Reading a minibinder's interface with a DUF2442 protein, change by change

The target is a DUF2442 domain-containing protein from Synechococcaceae, and the sequence used here may be just one domain of it. The binder is an 88-residue minibinder. All the structures and binding effects below come from computation, and none has been measured.

The target's sequence: MPLQLTALHLLEGTQIQVMFNDGRCAAVDLAPLLNGPVFRELQHPDAFRGCRLDPDLGTVVWPNGADLAPEAIYFQAFRDDPSLTQLFERWGYLPAGSTSATQR

The starting binder: NNMTEKEIEKGLKKLEKFVTKAYKKFELNSGDVQLVIKKDLPGVSDENREKVVKKFIKFIFAGVGPREKTLKKGLKLLKKLVREALKN

Computed backbone of the complex, before any changes:
Amino acid sequence: MPLQLTALHLLEGTQIQVMFNDGRCAAVDLAPLLNGPVFRELQHPDAFRGCRLDPDLGTVVWPNGADLAPEAIYFQAFRDDPSLTQLFERWGYLPAGSTSATQR
Amino acid sequence: NNMTEKEIEKGLKKLEKFVTKAYKKFELNSGDVQLVIKKDLPGVSDENREKVVKKFIKFIFAGVGPREKTLKKGLKLLKKLVREALKN
């Protein structure tokens, strides 16, 4: 079953509260994910806060057409959960066969 | 207003290279793909570009298999959708 966001609420700054279709919830800071040319065009904090949940894509979208892969948000939210290390290795977010380093 | 086949092939190669690089870096997103199509495949209308990219990104974000297999299938879909959009 594809990973999807099922709920989205804005918090302070670039943080959002999300729920996934596996029942997990988290507050996650999206700042590390806002890379690439389209995010440069979101030049103001007000532009960031214009995001919404697109139920068709199952993820966060912005009015300028930016979006984020659900797996990227999931990794950002749960990267320190040791029960998910093998999943993240399989996805390619962590090197195979290595215990993930503690990250902030 | 119609692109020649040579121009289409060149634009599709640029699009494929961009998507491949962005996907491998975990940075692929709808907005960047739309910008590349607008620049390198200008024969695609704004309305069709949005529809093409949404279908493509939905396929990519729904992928549950190995990332390289998902990318390969996604690129085939993307090229098909772009060519269909250029015929209209």

The site on the target includes a loop running from G65 to A69, followed by P70. Also involved are the stretch from N35 to F39, an acidic and hydrophobic patch made of D54, D56, L57 and T59, the N-terminal P2, and the region from W91 to Y93. The binder meets these mainly with residues 26 to 32, where a loop enters its second helix, and with its third helix. Each mutant is made from, and compared with, the best design so far, which we call the reference.

What is the expected affinity change for the F61Y mutant? A large increase. In the binder's third helix, F61 lies against the target's T59, D67, L68, A69 and P70. Tyrosine keeps all of that and adds hydrogen bonds to the target's D67 and to the backbone of A69. The likely lesson is that a well-seated ring can gain from a hydroxyl when polar partners are already within reach. F61Y is carried forward, and this mutant becomes the reference.

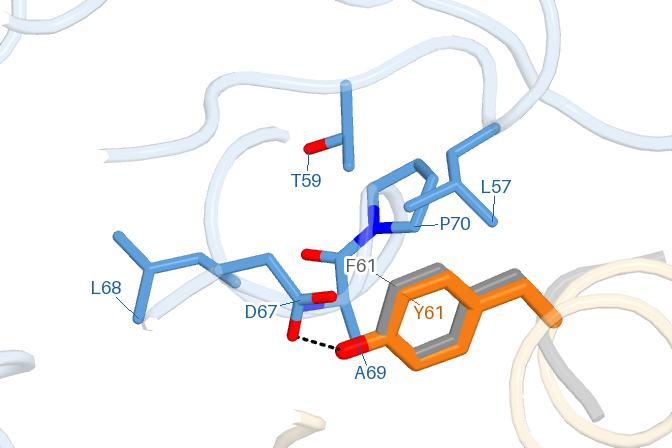
F61Y beside the target's T59, D67, L68, A69 and P70, with the old side chain in gray, the new one in orange and target residues in blue. In every panel, a dashed line is a polar contact in that particular model; the text follows the consensus of the predictions, so the two can differ.

Would you expect G65E to loosen the binder's hold on the target? Yes, the predicted hold is much looser. The binder's G65 sits in the loop after the third helix, and neither it nor the glutamate makes steady contact with the target. The binder's R67 does settle against the target's W91, but that hardly explains a loss. Glycine can adopt backbone angles that other residues find costly, so the loop may need it for its shape.

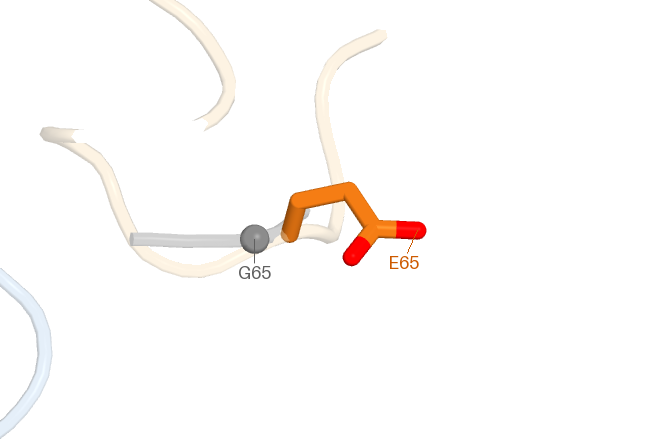
G65E on the binder, with no target residue near enough to be drawn.

Does F26W compromise binding relative to the reference? Yes, it is predicted to. This binder loop residue rests on the target's G92 and Y93 whether it is phenylalanine or tryptophan. With the partners unchanged, the contacts offer no clear cause, though the bulkier ring may fit this spot less comfortably.

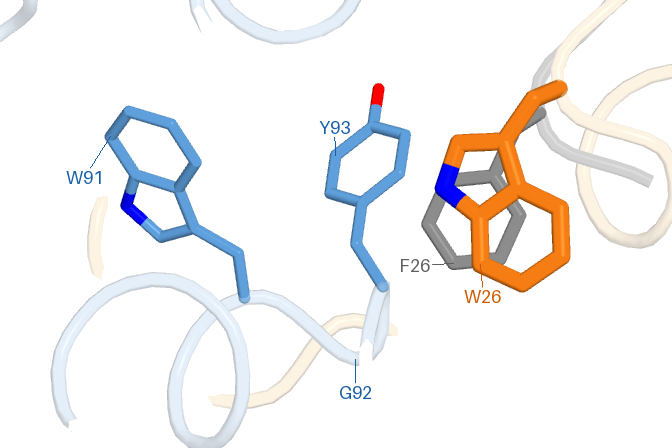
F26W next to the target's W91, G92 and Y93.

What does K54V do to the expected affinity? It lowers it sharply. From the third helix, the binder's K54 forms a salt bridge with the target's D54 and lies along D56 and L57. Valine is short and uncharged, and it keeps no steady contact with any of them. This acidic patch appears to want a side chain with both reach and positive charge.

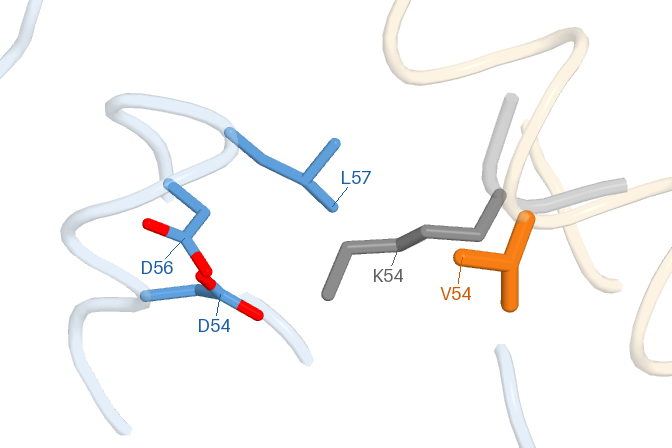
K54V and the target's D54, D56 and L57.

Would you expect D32N to weaken the hold? Yes, and by a wide margin in the prediction. In the second helix, the binder's D32 nestles against the target's P37 and V38 and hydrogen bonds to the V38 backbone. Asparagine retains only the contact with V38, and elsewhere the binder's Y61 loses its bond to the target's A69 backbone. P37 and V38 belong to a short helix, and a carboxylate is well suited to the free backbone NH groups at the start of a helix. That may be why a neutral amide of the same size is a poor substitute.

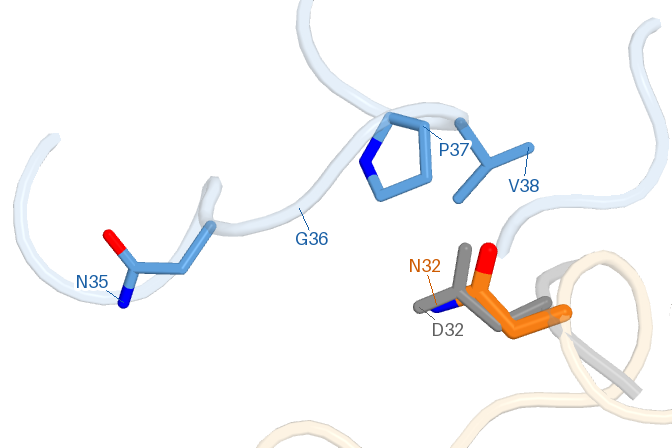
D32N alongside the target's N35, G36, P37 and V38.

Does E27D compromise binding? Yes, the modelled binding is much weaker. E27, in a binder loop, leans on the target's N35, while aspartate only grazes it. The charge is the same and the chain is one carbon shorter, which suggests that reach matters here.

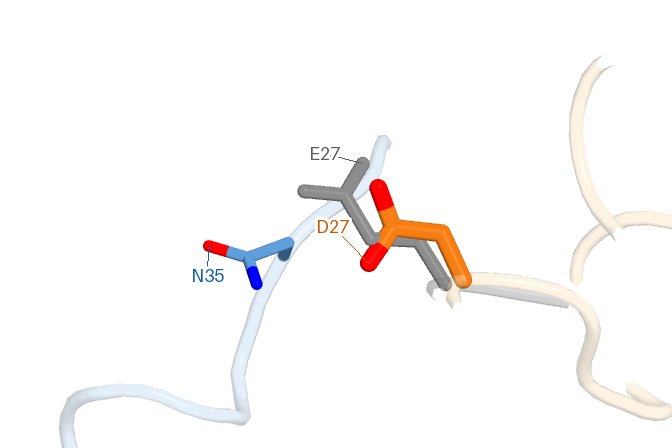
E27D near the target's N35.

What affinity change is expected for R67E? None to speak of. The binder's R67, in the fourth helix, just brushes the target's W91, and glutamate has no steady contact at all. Since the charge can be reversed at no evident cost, the positive charge seems dispensable. The reference keeps its arginine.

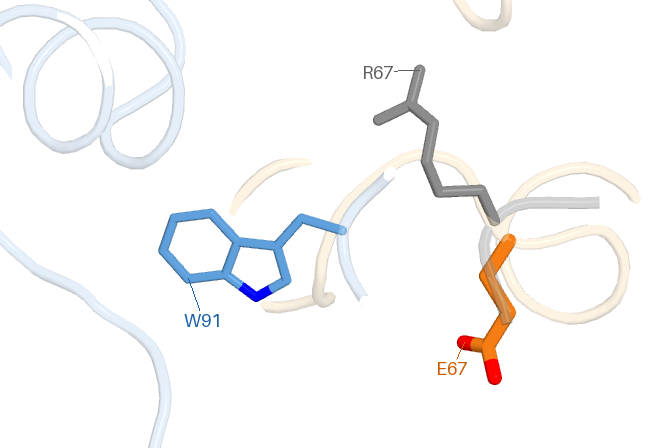
R67E and the target's W91.

Would you expect N29M to loosen the binder's grip? Yes, the predicted loss is large. The binder's N29 sits against the target's D67, just ahead of S30 and G31, which hydrogen bond to the target's D67 and G65 respectively. With methionine, the binder cannot be placed on the target with confidence, so there are no reliable new contacts to read. A longer, nonpolar chain may be unwelcome beside an aspartate in this closely fitted region.

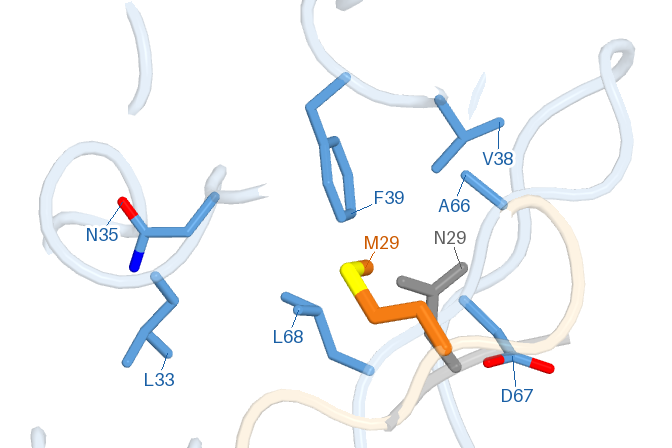
N29M, laid onto the earlier design's pose, among the target's N35, V38, F39, A66, D67 and L68.

Does N29F compromise binding relative to the reference? Yes, severely, according to the prediction. A rigid aromatic ring replaces the asparagine next to the target's D67, and again the model finds no trustworthy binding arrangement. Both replacements are larger and more hydrophobic than asparagine. Position 29 probably needs to be small, polar or both, though these mutants cannot separate the two.

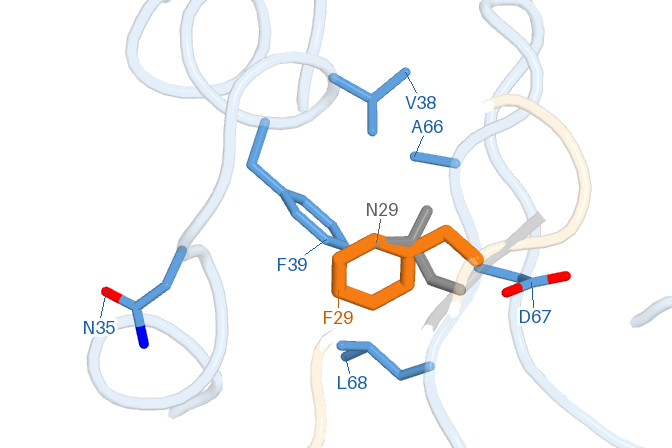
N29F with the target's N35, V38, F39, A66, D67 and L68.

What is the expected affinity change for A62F? An increase. The binder's A62, at the end of the third helix, touches only the target's P2. Phenylalanine keeps that contact and extends to the target's Q4 and L57. The ring plausibly covers surface that alanine leaves exposed, with proline and leucine as good nonpolar partners. A62F joins F61Y in the new reference.

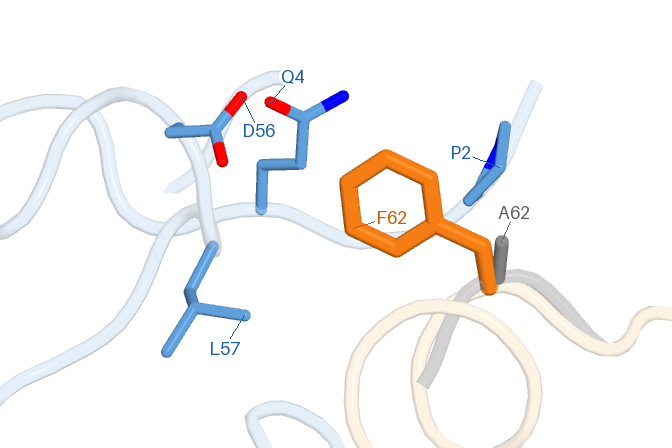
A62F beside the target's P2, Q4, D56 and L57.

Would you expect Y61R to loosen the hold? Yes, it is predicted to loosen greatly. Arginine forms a salt bridge with the target's D67 and still touches A69, but it gives up tyrosine's contacts with T59, L68 and P70 and the hydrogen bond to the A69 backbone. The binder's F26 also picks up the target's W91. A salt bridge is apparently poor payment for a ring that fills this part of the site.

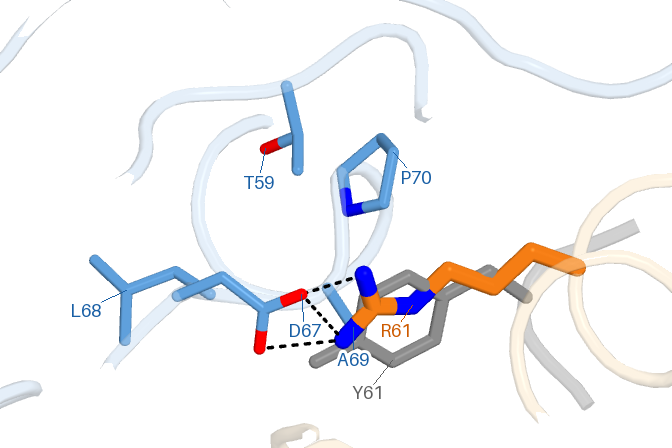
Y61R and the target's T59, D67, L68, A69 and P70.

Does I57N compromise binding? Yes, the computed binding is weaker. The binder's I57, in the third helix, makes only glancing contact with the target's L57 and D67. Asparagine keeps just the faint touch on D67, and the binder's N29 loses its own contact with that residue. Isoleucine may help by holding neighboring interface residues in place, a job that a polar side chain would do less well.

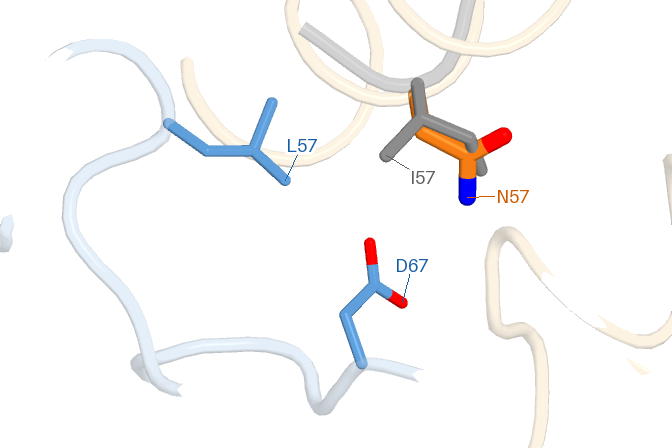
The binder's I57N near the target's L57 and D67.

How does T4S affect the expected affinity? Not appreciably. This position lies in the loop at the binder's N-terminus, where neither threonine nor serine makes steady contact with the target. A conservative change away from the interface has little to disturb, and the reference stays as it is.

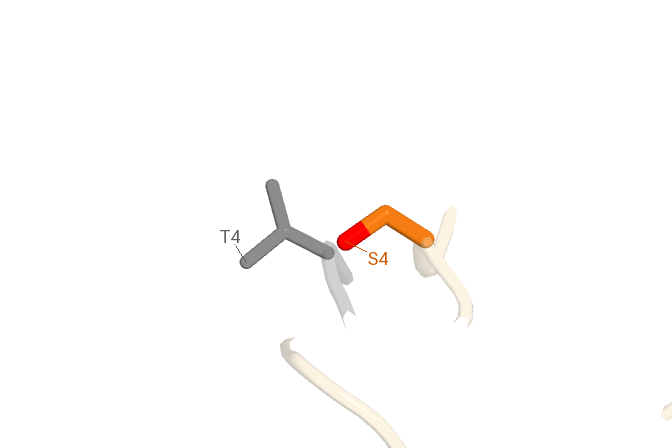
T4S on the binder, with no target residue in drawing range.

Would you expect K54L to weaken the hold? Yes, the modelled hold is far weaker. In the current reference, the binder's K54 forms salt bridges with the target's D54 and D56 and rests against L57. Leucine loses the salt bridges and only skims L57. The binder's R67 gains contact with the target's W91, without rescuing the mutant. As with valine, a hydrophobic side chain seems unable to stand in for the charge pairing.

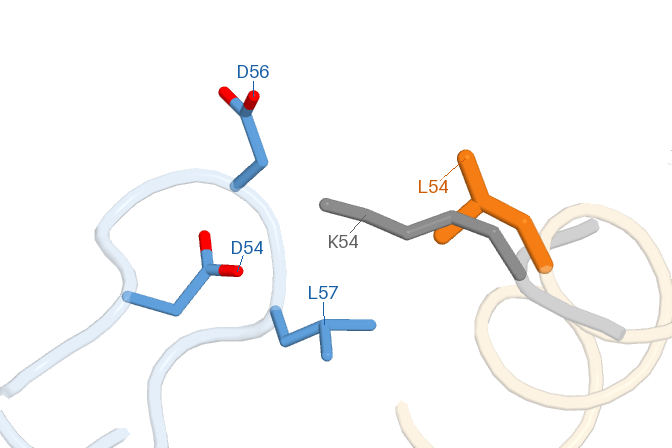
K54L with the target's D54, D56 and L57.

Does E27D compromise binding when the reference also carries A62F? Yes, the predicted penalty is again large. As before, the binder's glutamate sits against the target's N35 and aspartate scarcely reaches it. Seeing this in both backgrounds supports the idea that the extra length matters.

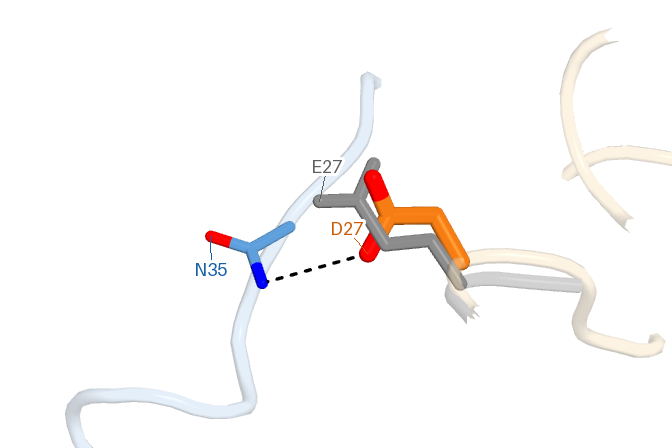
E27D, in the A62F background, near the target's N35.

What is the expected affinity change for R67A? A large decrease. The binder's R67 has only a light touch on the target's W91, yet the alanine mutant has no dependable modelled position on the target. The contacts don't explain this, because glutamate also lost that touch and was tolerated, albeit before A62F was added. Perhaps a long polar side chain supports this part of the binder, but that is a guess.

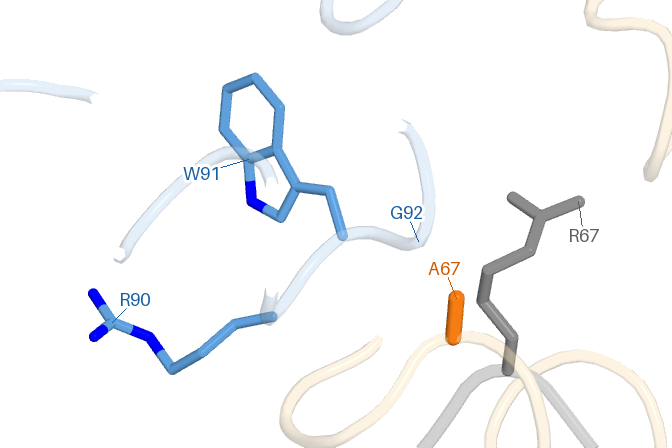
The binder's R67A and the target's R90, W91 and G92.

Would you expect K58T to loosen the hold? No, the predicted hold is about the same. The binder's K58, in the third helix, lies against the target's L57, which threonine only grazes. The binder's K54 also loses its salt bridge to the target's D56, while keeping the one to D54. Those lost contacts appear to count for little, but the change brings no gain and is not kept.

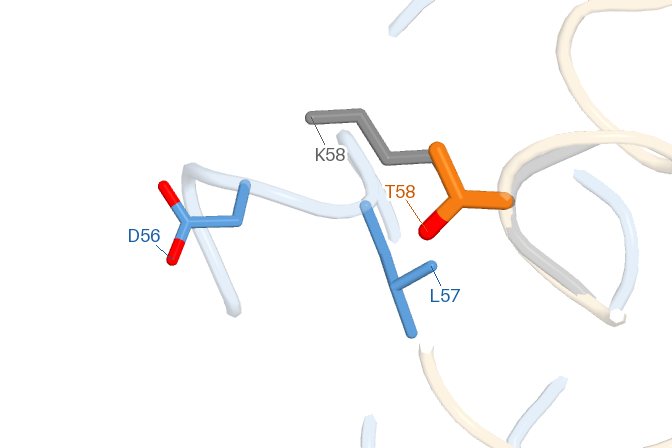
K58T beside the target's D56 and L57.

The best design overall carries F61Y and A62F. It is predicted to bind far better than the starting binder, and its interface is modelled with confidence.

Its sequence: NNMTEKEIEKGLKKLEKFVTKAYKKFELNSGDVQLVIKKDLPGVSDENREKVVKKFIKFIYFGVGPREKTLKKGLKLLKKLVREALKN

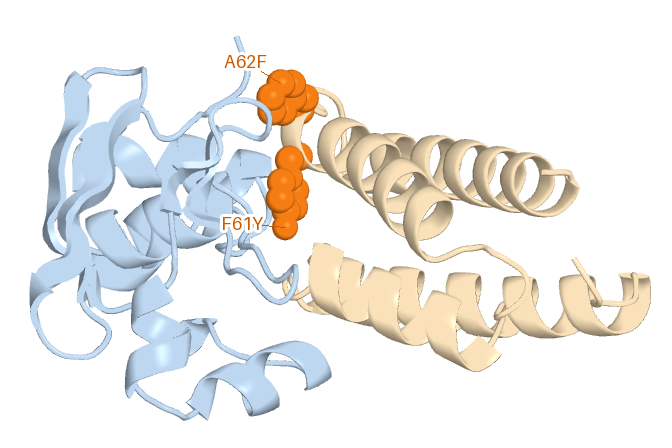
The final complex, with the target in pale blue, the binder in pale orange and the side chains that differ from the start as orange spheres.

So what does this target want from a binder? The predictions favor a pair of aromatic residues on the third helix: tyrosine at 61, to lie across the target's T59 and D67 to P70 while hydrogen bonding there, and phenylalanine at 62, to cover P2, Q4 and L57. They favor lysine at binder position 54, facing the target's aspartates, with the hydrophobic isoleucine at 57. Along the binder's other contact stretch, they favor phenylalanine at 26, the reach of glutamate at 27, a small polar asparagine at 29 and aspartate at 32 for the target's V38 backbone. The binder's S30 and G31 also hydrogen bond to the target, but their importance is untested.

The predictions argue against bulky hydrophobic residues at binder position 29, aliphatic ones at 54, tryptophan at 26, aspartate at 27, asparagine at 32 or 57, and trading the ring at 61 for arginine. They also discourage glutamate at 65 and alanine at 67, even though those positions have little or no contact with the target. Serine at 4, threonine at 58 and glutamate at 67 look tolerable, with no predicted benefit.